User: How can a small protein grip a site that mixes greasy side chains with a strand's polar backbone, whose hydrogen bonds need new partners once water is displaced? The target is an oxidoreductase from Acetobacteraceae, possibly just one domain of it, and the design is a 67-residue minibinder.

Target sequence: MSIRGKVALVTGASSGIGAATARKLATEGAIVGLAARRKDRLDTLAAEITGAGGKAVALSTDVTDLTSCKAAADALIAQFGRIDVLVNNAGLMPLSNIDSLKVDEWQRMVDVNVSGVLNATAAVLPRMIAQHSGQIWRDRRTPD

Starting design: SPMLLPSILMEREEGRFVKIYIYEDDGEYELYKADIDKDGNPEFSEVESEEDIKIAKEFAKLIGIDI

A model of the two together, with the target as the first chain:
Amino acid sequence: MSIRGKVALVTGASSGIGAATARKLATEGAIVGLAARRKDRLDTLAAEITGAGGKAVALSTDVTDLTSCKAAADALIAQFGRIDVLVNNAGLMPLSNIDSLKVDEWQRMVDVNVSGVLNATAAVLPRMIAQHSGQIWRDRRTPD
Amino acid sequence: SPMLLPSILMEREEGRFVKIYIYEDDGEYELYKADIDKDGNPEFSEVESEEDIKIAKEFAKLIGIDI
């Protein structure tokens, strides 16, 4: 997969697989939008990536809030002009020991795992589509 | 119990998008995709073609998984 010069949004980017994925994308030449709740962890990761010669931006994001996801996507587009890739990582938690979990812990895990993926997709996909279709119409419009 | 691993949404070809899912259960991986048309409507299927398996393997490597 050639991702050099592409703009990627990574959810759950502040630790674990999300952070590792963000680093690898940046090493391979992508511009990386780092989306997670923990602004301080995102700022540290962005500085690490930028210090290594990569490009990243910290985007404090609550994936259970669609408006928050839209704001993150819009901020990334405003700075870099496009979004080419979404890596959905927020809300990905093992459901180990589910029989021993309390009901409210179940509800939190479901909310994050399901809503987060849906919200990030709903925020990003229409913008990917629009950046193609809308430009074709506007670029070819004849002056009055 | 199955684990939902990260998924990737990307442009497959001009104006067509794909979302690739990887599910893991007991060291076994199942690969699914949603092909998304220009109106944003998904069509879900298993990843079966050699080309789609290659894309899924490249994504898995990106997130640190060997499939």

Model: The structures and binding effects discussed here all come from computation, not from experiment. In the starting model, the binder's first strand pairs with the target strand carrying L86 and N88, while its sheet and helix meet the neighboring target helices. Each trial makes one substitution in the baseline, the best design so far, and is compared with it.

User: What does I8->T do in the binder's first strand?

Model: It is predicted to bind more weakly. Binder I8 rests against target M1, V85 and V87, whereas the threonine variant has no reliable placement on the target. A hydroxyl probably suits those nonpolar neighbors poorly. I8 stays.

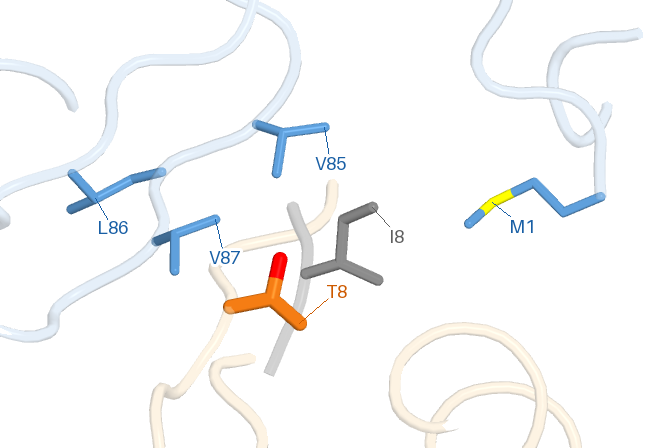
The I8->T substitution beside target M1, V85, L86 and V87, with the old side chain gray, the new one orange and target residues blue. Dashes in these pictures mark polar contacts in a single prediction; only those that persist from model to model count as bonds in the text.

User: And K19->Q, in the second strand?

Model: Tighter binding is predicted, so Q19 enters the baseline. The lysine hydrogen-bonds to target T121, while the glutamine only grazes N88, V117 and T121. The contacts don't explain the gain, though a neutral amide may be cheaper than a charge to shield from water.

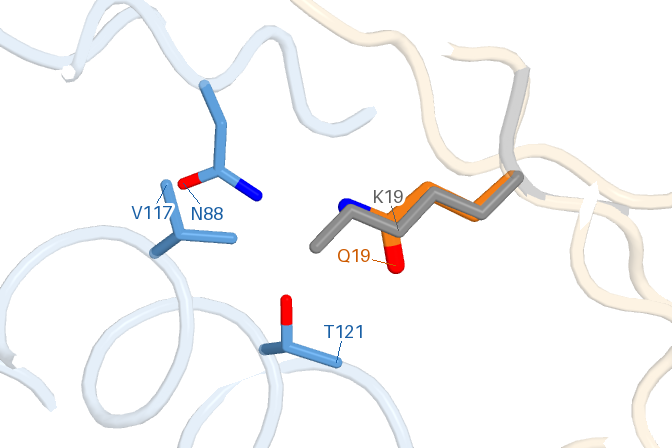
The K19->Q substitution with target N88, V117 and T121.

User: How does E14->P fare in the loop before that strand?

Model: This variant is predicted to bind more weakly, and E14 is kept. The glutamate lies against target H132, which proline hardly reaches. Binder M3 and P6 gain contacts with target P94 and L92, but the shorter reach or a stiffened loop may outweigh them.

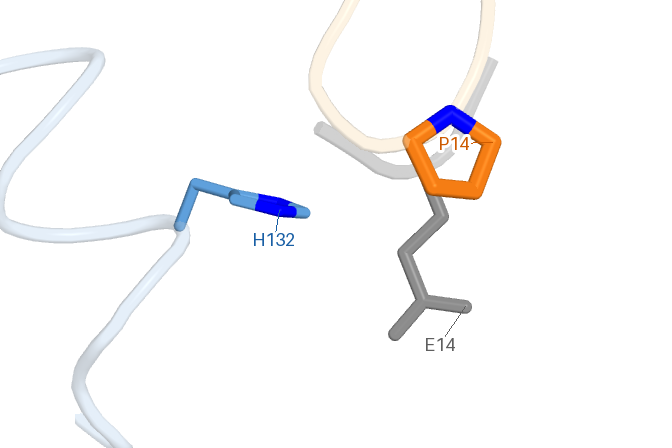
The E14->P substitution near target H132.

User: What about L9->W in the first strand?

Model: Predicted binding is much weaker. Binder L9 pairs its backbone with target L86 and fits its side chain among L86, L125 and M128. With tryptophan, no dependable binding arrangement emerges, which suggests that the rigid double ring is too large for the space. Leucine remains.

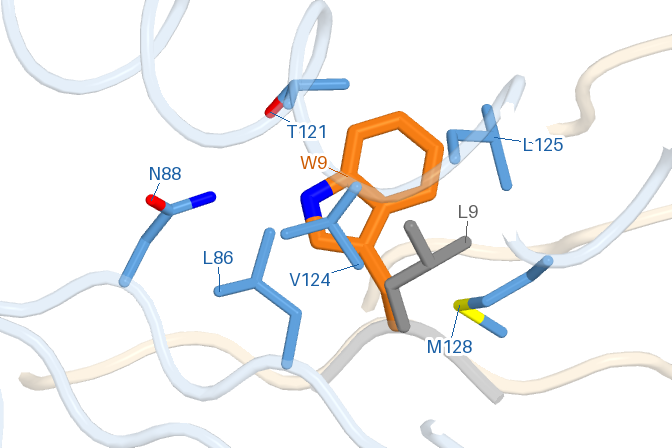
The L9->W substitution among target L86, N88, T121, V124, L125 and M128.

User: What happens with I63->H in the binder's helix?

Model: The design is predicted to bind far more weakly, so I63 stays. Isoleucine leans on target T21, while the histidine variant cannot be positioned with confidence. A flat, polar ring is probably a poor replacement for a compact hydrocarbon here.

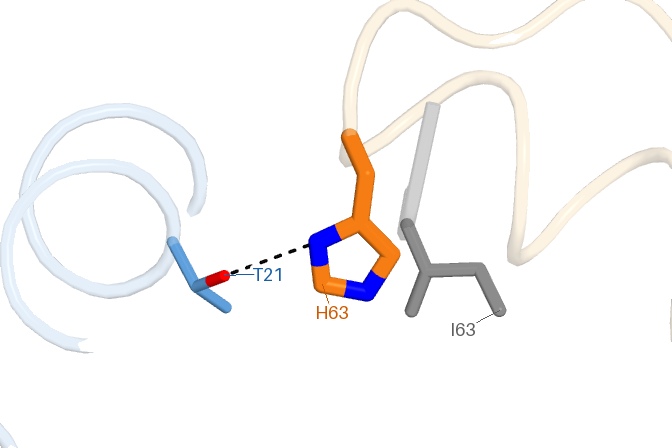
The I63->H substitution beside target T21.

User: How does L9->M compare with the baseline?

Model: It is predicted to bind more weakly, and L9 is retained. Methionine preserves the backbone pairing and touches target L86 and L125, but trades M128 for T121 and V124. Being hydrophobic seems insufficient: leucine's branched shape may fit better than a flexible, unbranched chain.

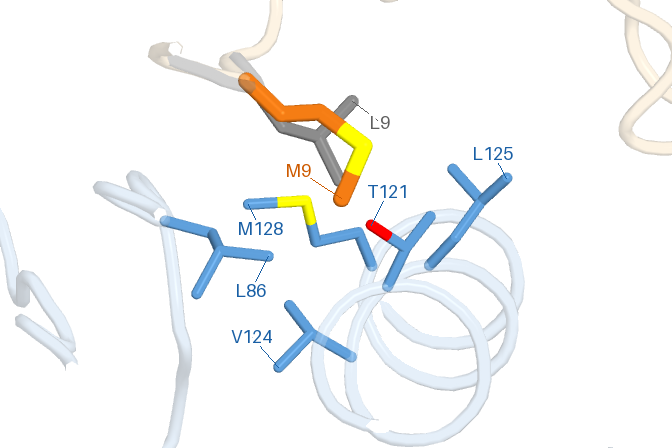
The L9->M substitution with target L86, T121, V124, L125 and M128.

User: What comes of P6->I in the same strand?

Model: The prediction is tighter binding, and I6 joins the baseline. Proline touches target I17 and N89, whereas isoleucine settles against V87. Hydrogen bonds appear from binder S7, Q19 and Y23 to target N88, T121 and the M93 backbone, respectively, although binder I8 loses contact with target V85, and binder E58 with target M1. Isoleucine favors an extended strand and restores the backbone NH that proline lacks, which may help its neighbors align.

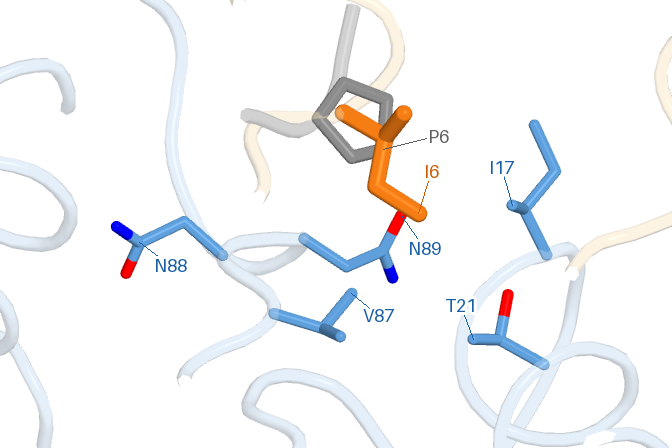
The P6->I substitution with target I17, T21, V87, N88 and N89.

User: And Y23->M, in the second strand?

Model: Much weaker binding is predicted. Binder Y23 hydrogen-bonds to the backbone of target M93 and lies across M93, P94 and L95, while methionine makes no lasting contact. Binder P2 and Y32 also lose target L95, and binder L4 loses M93. The tyrosine seems to organize this patch, and it stays, though the trial cannot separate the roles of its ring and hydroxyl.

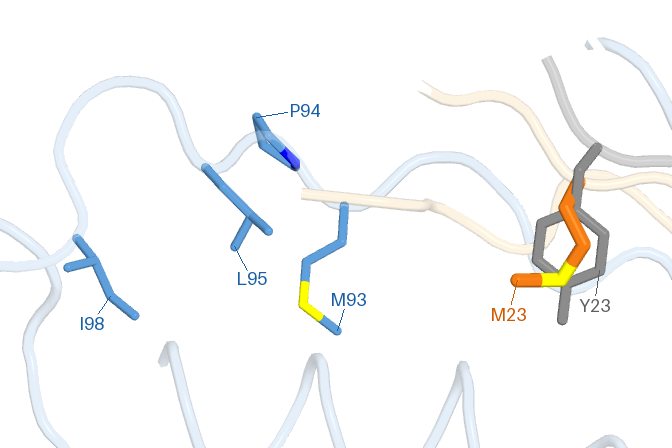
The Y23->M substitution near target M93, P94, L95 and I98.

User: What is the effect of I63->V?

Model: This design is predicted to bind more tightly and becomes the baseline. Valine keeps the contact with target T21 and adds V87, and binder K61 gains a hydrogen bond to target K24 involving the backbone. Removing one carbon may let the helix sit closer while keeping a branched, nonpolar contact.

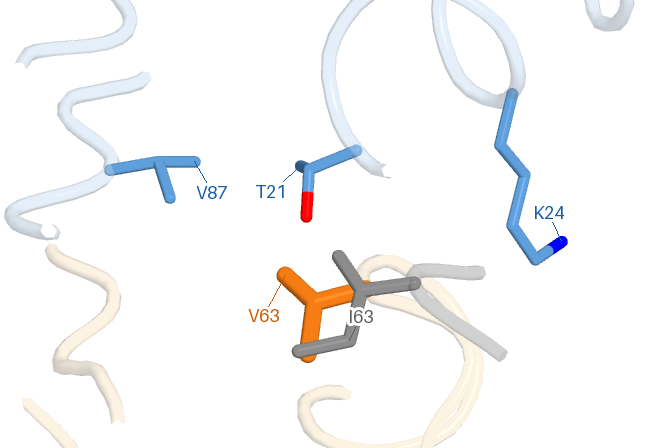
The I63->V substitution with target T21, K24 and V87.

User: How about P42->M in the fourth strand?

Model: It is predicted to bind more tightly, so M42 is carried forward. Both residues touch target W106, so the contacts alone don't account for the difference. Methionine's longer, pliable side chain may cover the indole ring better, or removing proline may relax the strand.

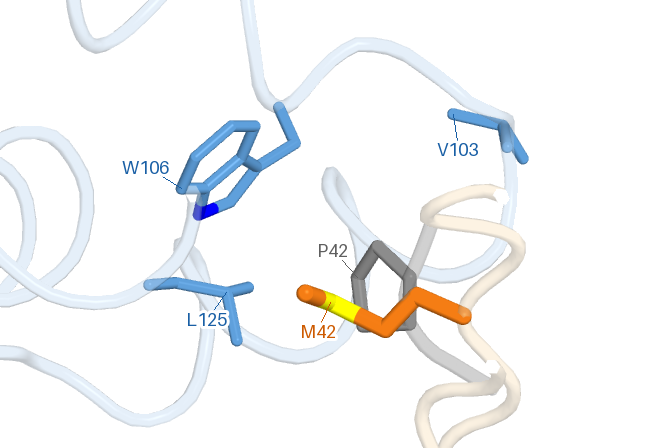
The P42->M substitution with target V103, W106 and L125.

User: What does S7->Q do in the first strand?

Model: Predicted binding becomes far weaker, and S7 stays. Like serine, glutamine pairs its backbone with target N88 and forms a further hydrogen bond to it, but it also bonds to T121, and the binder shifts. Binder Q19 loses its own bond to T121, and binder L5 and I6 leave target I17 and V87. Despite new contacts from binder M3 and F59 to target P94 and V85, the longer side chain seems to disrupt more than it adds.

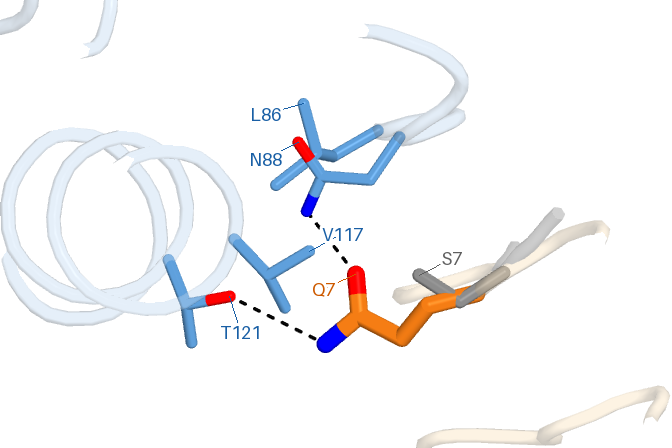
The S7->Q substitution with target L86, N88, V117 and T121.

User: And I8->V, next door?

Model: Predicted binding is essentially unchanged, so the baseline keeps I8. By now the isoleucine only brushes target V85, L86 and V87. Valine brushes the first two, and binder M10 picks up target K6. Since valine resembles threonine in shape, polarity looks like the earlier problem, although the baseline has changed since then.

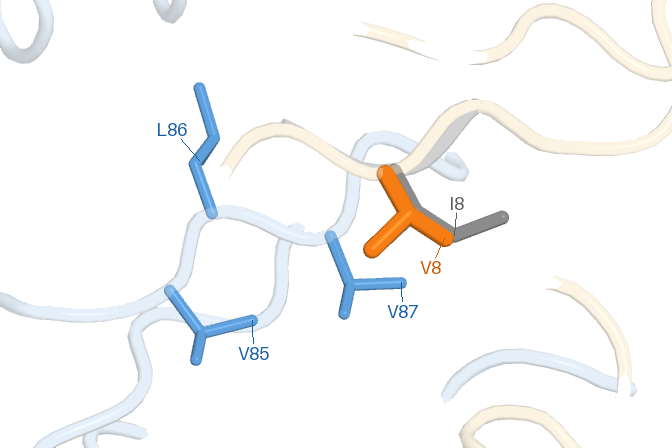
The I8->V substitution beside target V85, L86 and V87.

User: What follows from V63->Y in the helix?

Model: The variant is predicted to bind much more weakly. Valine nestles against target T21 and V87, but tyrosine only skims T21, and the bond between binder K61 and target K24 disappears. As with histidine, a ring seems not to fit between the helix and the target. V63 remains.

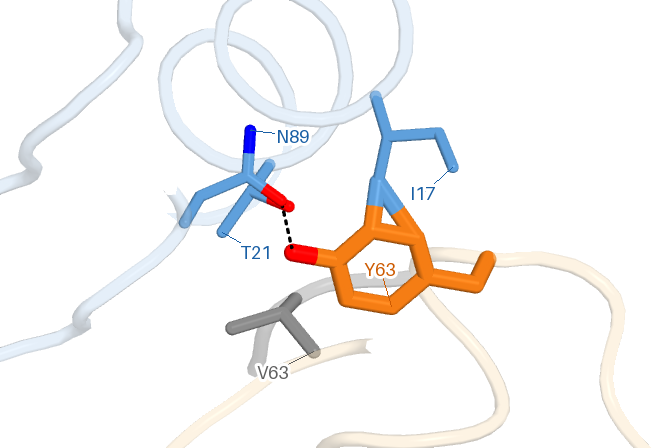
The V63->Y substitution with target I17, T21 and N89, the old binder overlaid on the new pose.

User: What about V63->A?

Model: Weaker binding is predicted, so valine stays. Alanine touches target T21 and gains a backbone hydrogen bond to it, but loses V87, and the link from binder K61 to target K24 goes too. Binder I8 and L62 gain contacts with target V87 and L25 without making up the difference. A lone methyl group probably leaves the space underfilled.

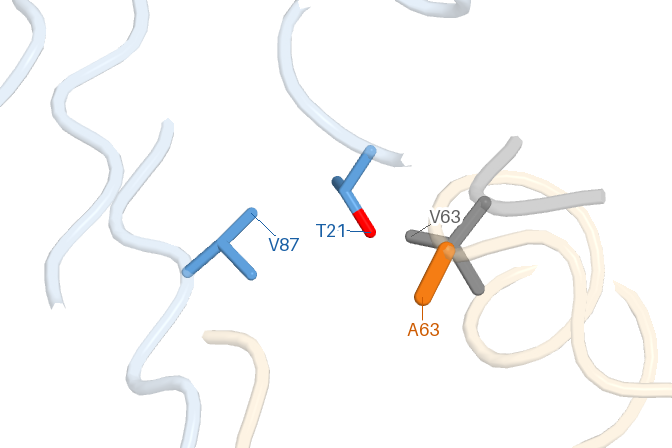
The V63->A substitution with target T21 and V87.

User: How does D37->E fare in the third strand?

Model: It is predicted to bind more weakly, and D37 is kept. Both residues carry the same charge and make only marginal contact with target I129, so the contacts offer no explanation.

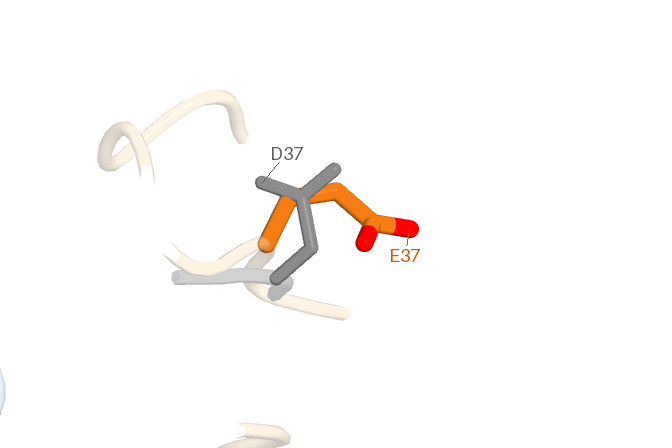
The D37->E substitution, with no target residue close enough to be drawn.

User: And L4->D, early in the first strand?

Model: The prediction is weaker binding, leaving L4 in place. Leucine rests on target V117, while aspartate merely grazes I17 and A90. The strand's contacts rearrange: binder M3 pairs with the backbone of target L92, binder I6 replaces L5 at target I17, and binder I8 replaces I6 at target V87. A carboxylate probably gains too little in these nonpolar surroundings to replace leucine.

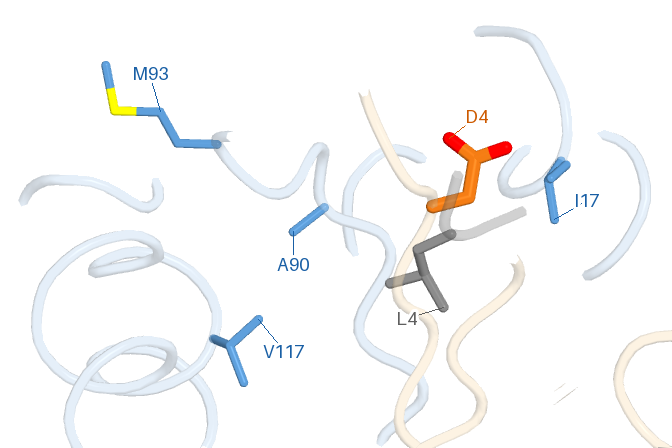
The L4->D substitution with target I17, A90, M93 and V117.

User: What does L9->T do?

Model: This design is predicted to bind far more weakly, so L9 stays. Threonine maintains the backbone pairing with target L86, but its side chain reaches only M128. Binder S7 and Q19 lose hydrogen bonds to target N88 and T121, while binder M10 gains target K6. Together with tryptophan and methionine, this points to a pocket that selects for leucine's size, shape and nonpolar character.

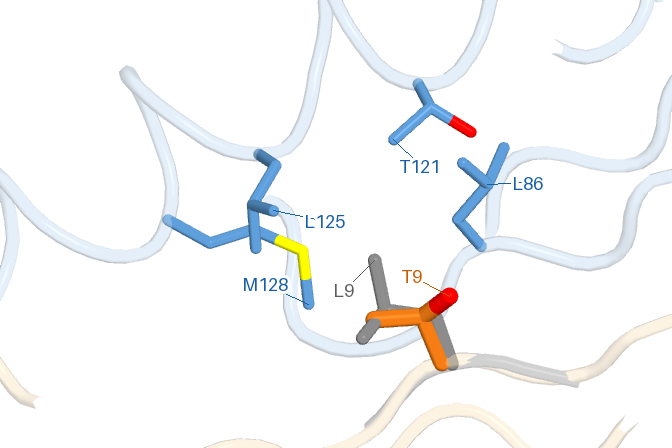
The L9->T substitution with target L86, T121, L125 and M128.

User: What happens with I6->Y?

Model: It is predicted to bind more weakly, and I6 is retained. Tyrosine leaves target V87 for I17 and N89, the residues proline touched. Binder L4, L5 and I8 gain contacts with target A90, the G91 backbone and V87, respectively, but L5 loses I17, and binder V63 loses both T21 and V87. The ring may crowd the binder's helix away from the target.

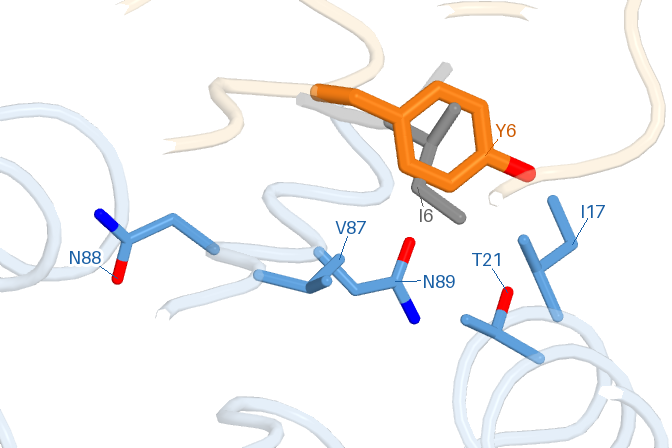
The I6->Y substitution with target I17, T21, V87, N88 and N89.

User: And F44->Y, in the fourth strand?

Model: Much weaker binding is predicted, so F44 stays. Phenylalanine lies against target I98 and L101, while tyrosine holds no persistent contact. Binder Q19 gains a hydrogen bond to target N88, but binder K61 loses its bond to target K24. The added hydroxyl probably finds neither room nor a partner on this greasy patch.

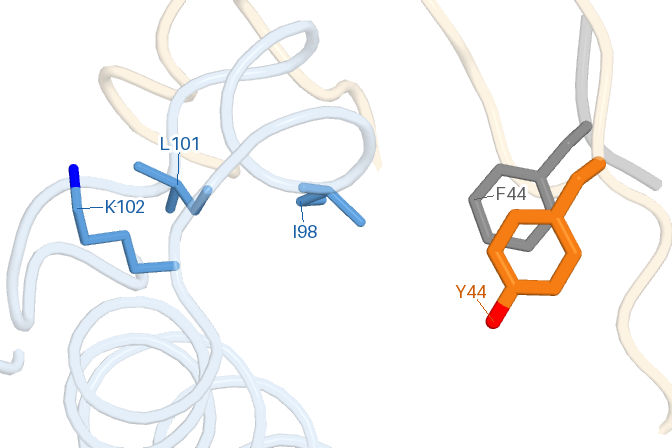
The F44->Y substitution near target I98, L101 and K102.

User: Which design is best overall?

Model: The best carries P6->I, K19->Q, P42->M and I63->V. It is predicted to bind far more tightly than the starting design, and its interface is modelled with confidence.

Final design: SPMLLISILMEREEGRFVQIYIYEDDGEYELYKADIDKDGNMEFSEVESEEDIKIAKEFAKLVGIDI

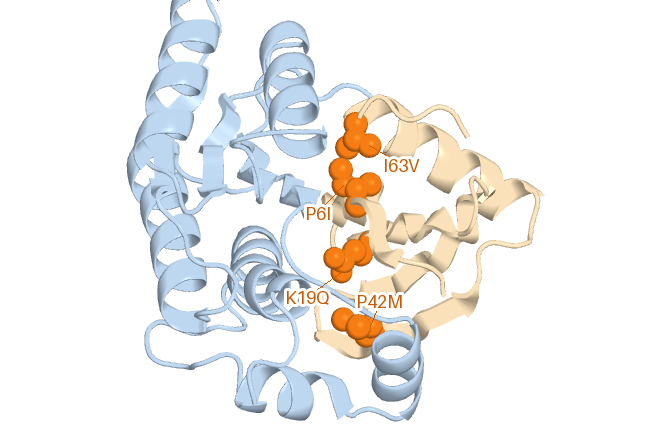
The whole final complex, with the target pale blue, the binder pale orange and the side chains that differ from the start as orange spheres.

User: What does this target want from a binder?

Model: The predictions favor a strand that pairs with target L86 and N88 through the backbones of binder residues 9 and 7. Position 9 does best with leucine, against target L86, L125 and M128, and position 7 with a small serine that hydrogen-bonds to N88. Around them, the models prefer isoleucine at 6 against target V87, leucine at 4 against V117, and isoleucine or valine at 8.

Across the binder's sheet, they favor neutral Q19 near target T121, Y23 reaching the target M93 backbone, M42 against target W106, and F44 against target I98 and L101. Binder F17 and I36 also cover target L125, though no trial tests them. In the helix, valine at 63 best suits target T21 and V87.

The predictions argue against rings at binder positions 6, 9 and 63, too little side chain at 9 or 63, a long amide at 7, proline at 14, and polar groups at 4, 8 or 44. A new hydrogen bond is no guarantee of tighter predicted binding when it comes at the expense of the surrounding fit.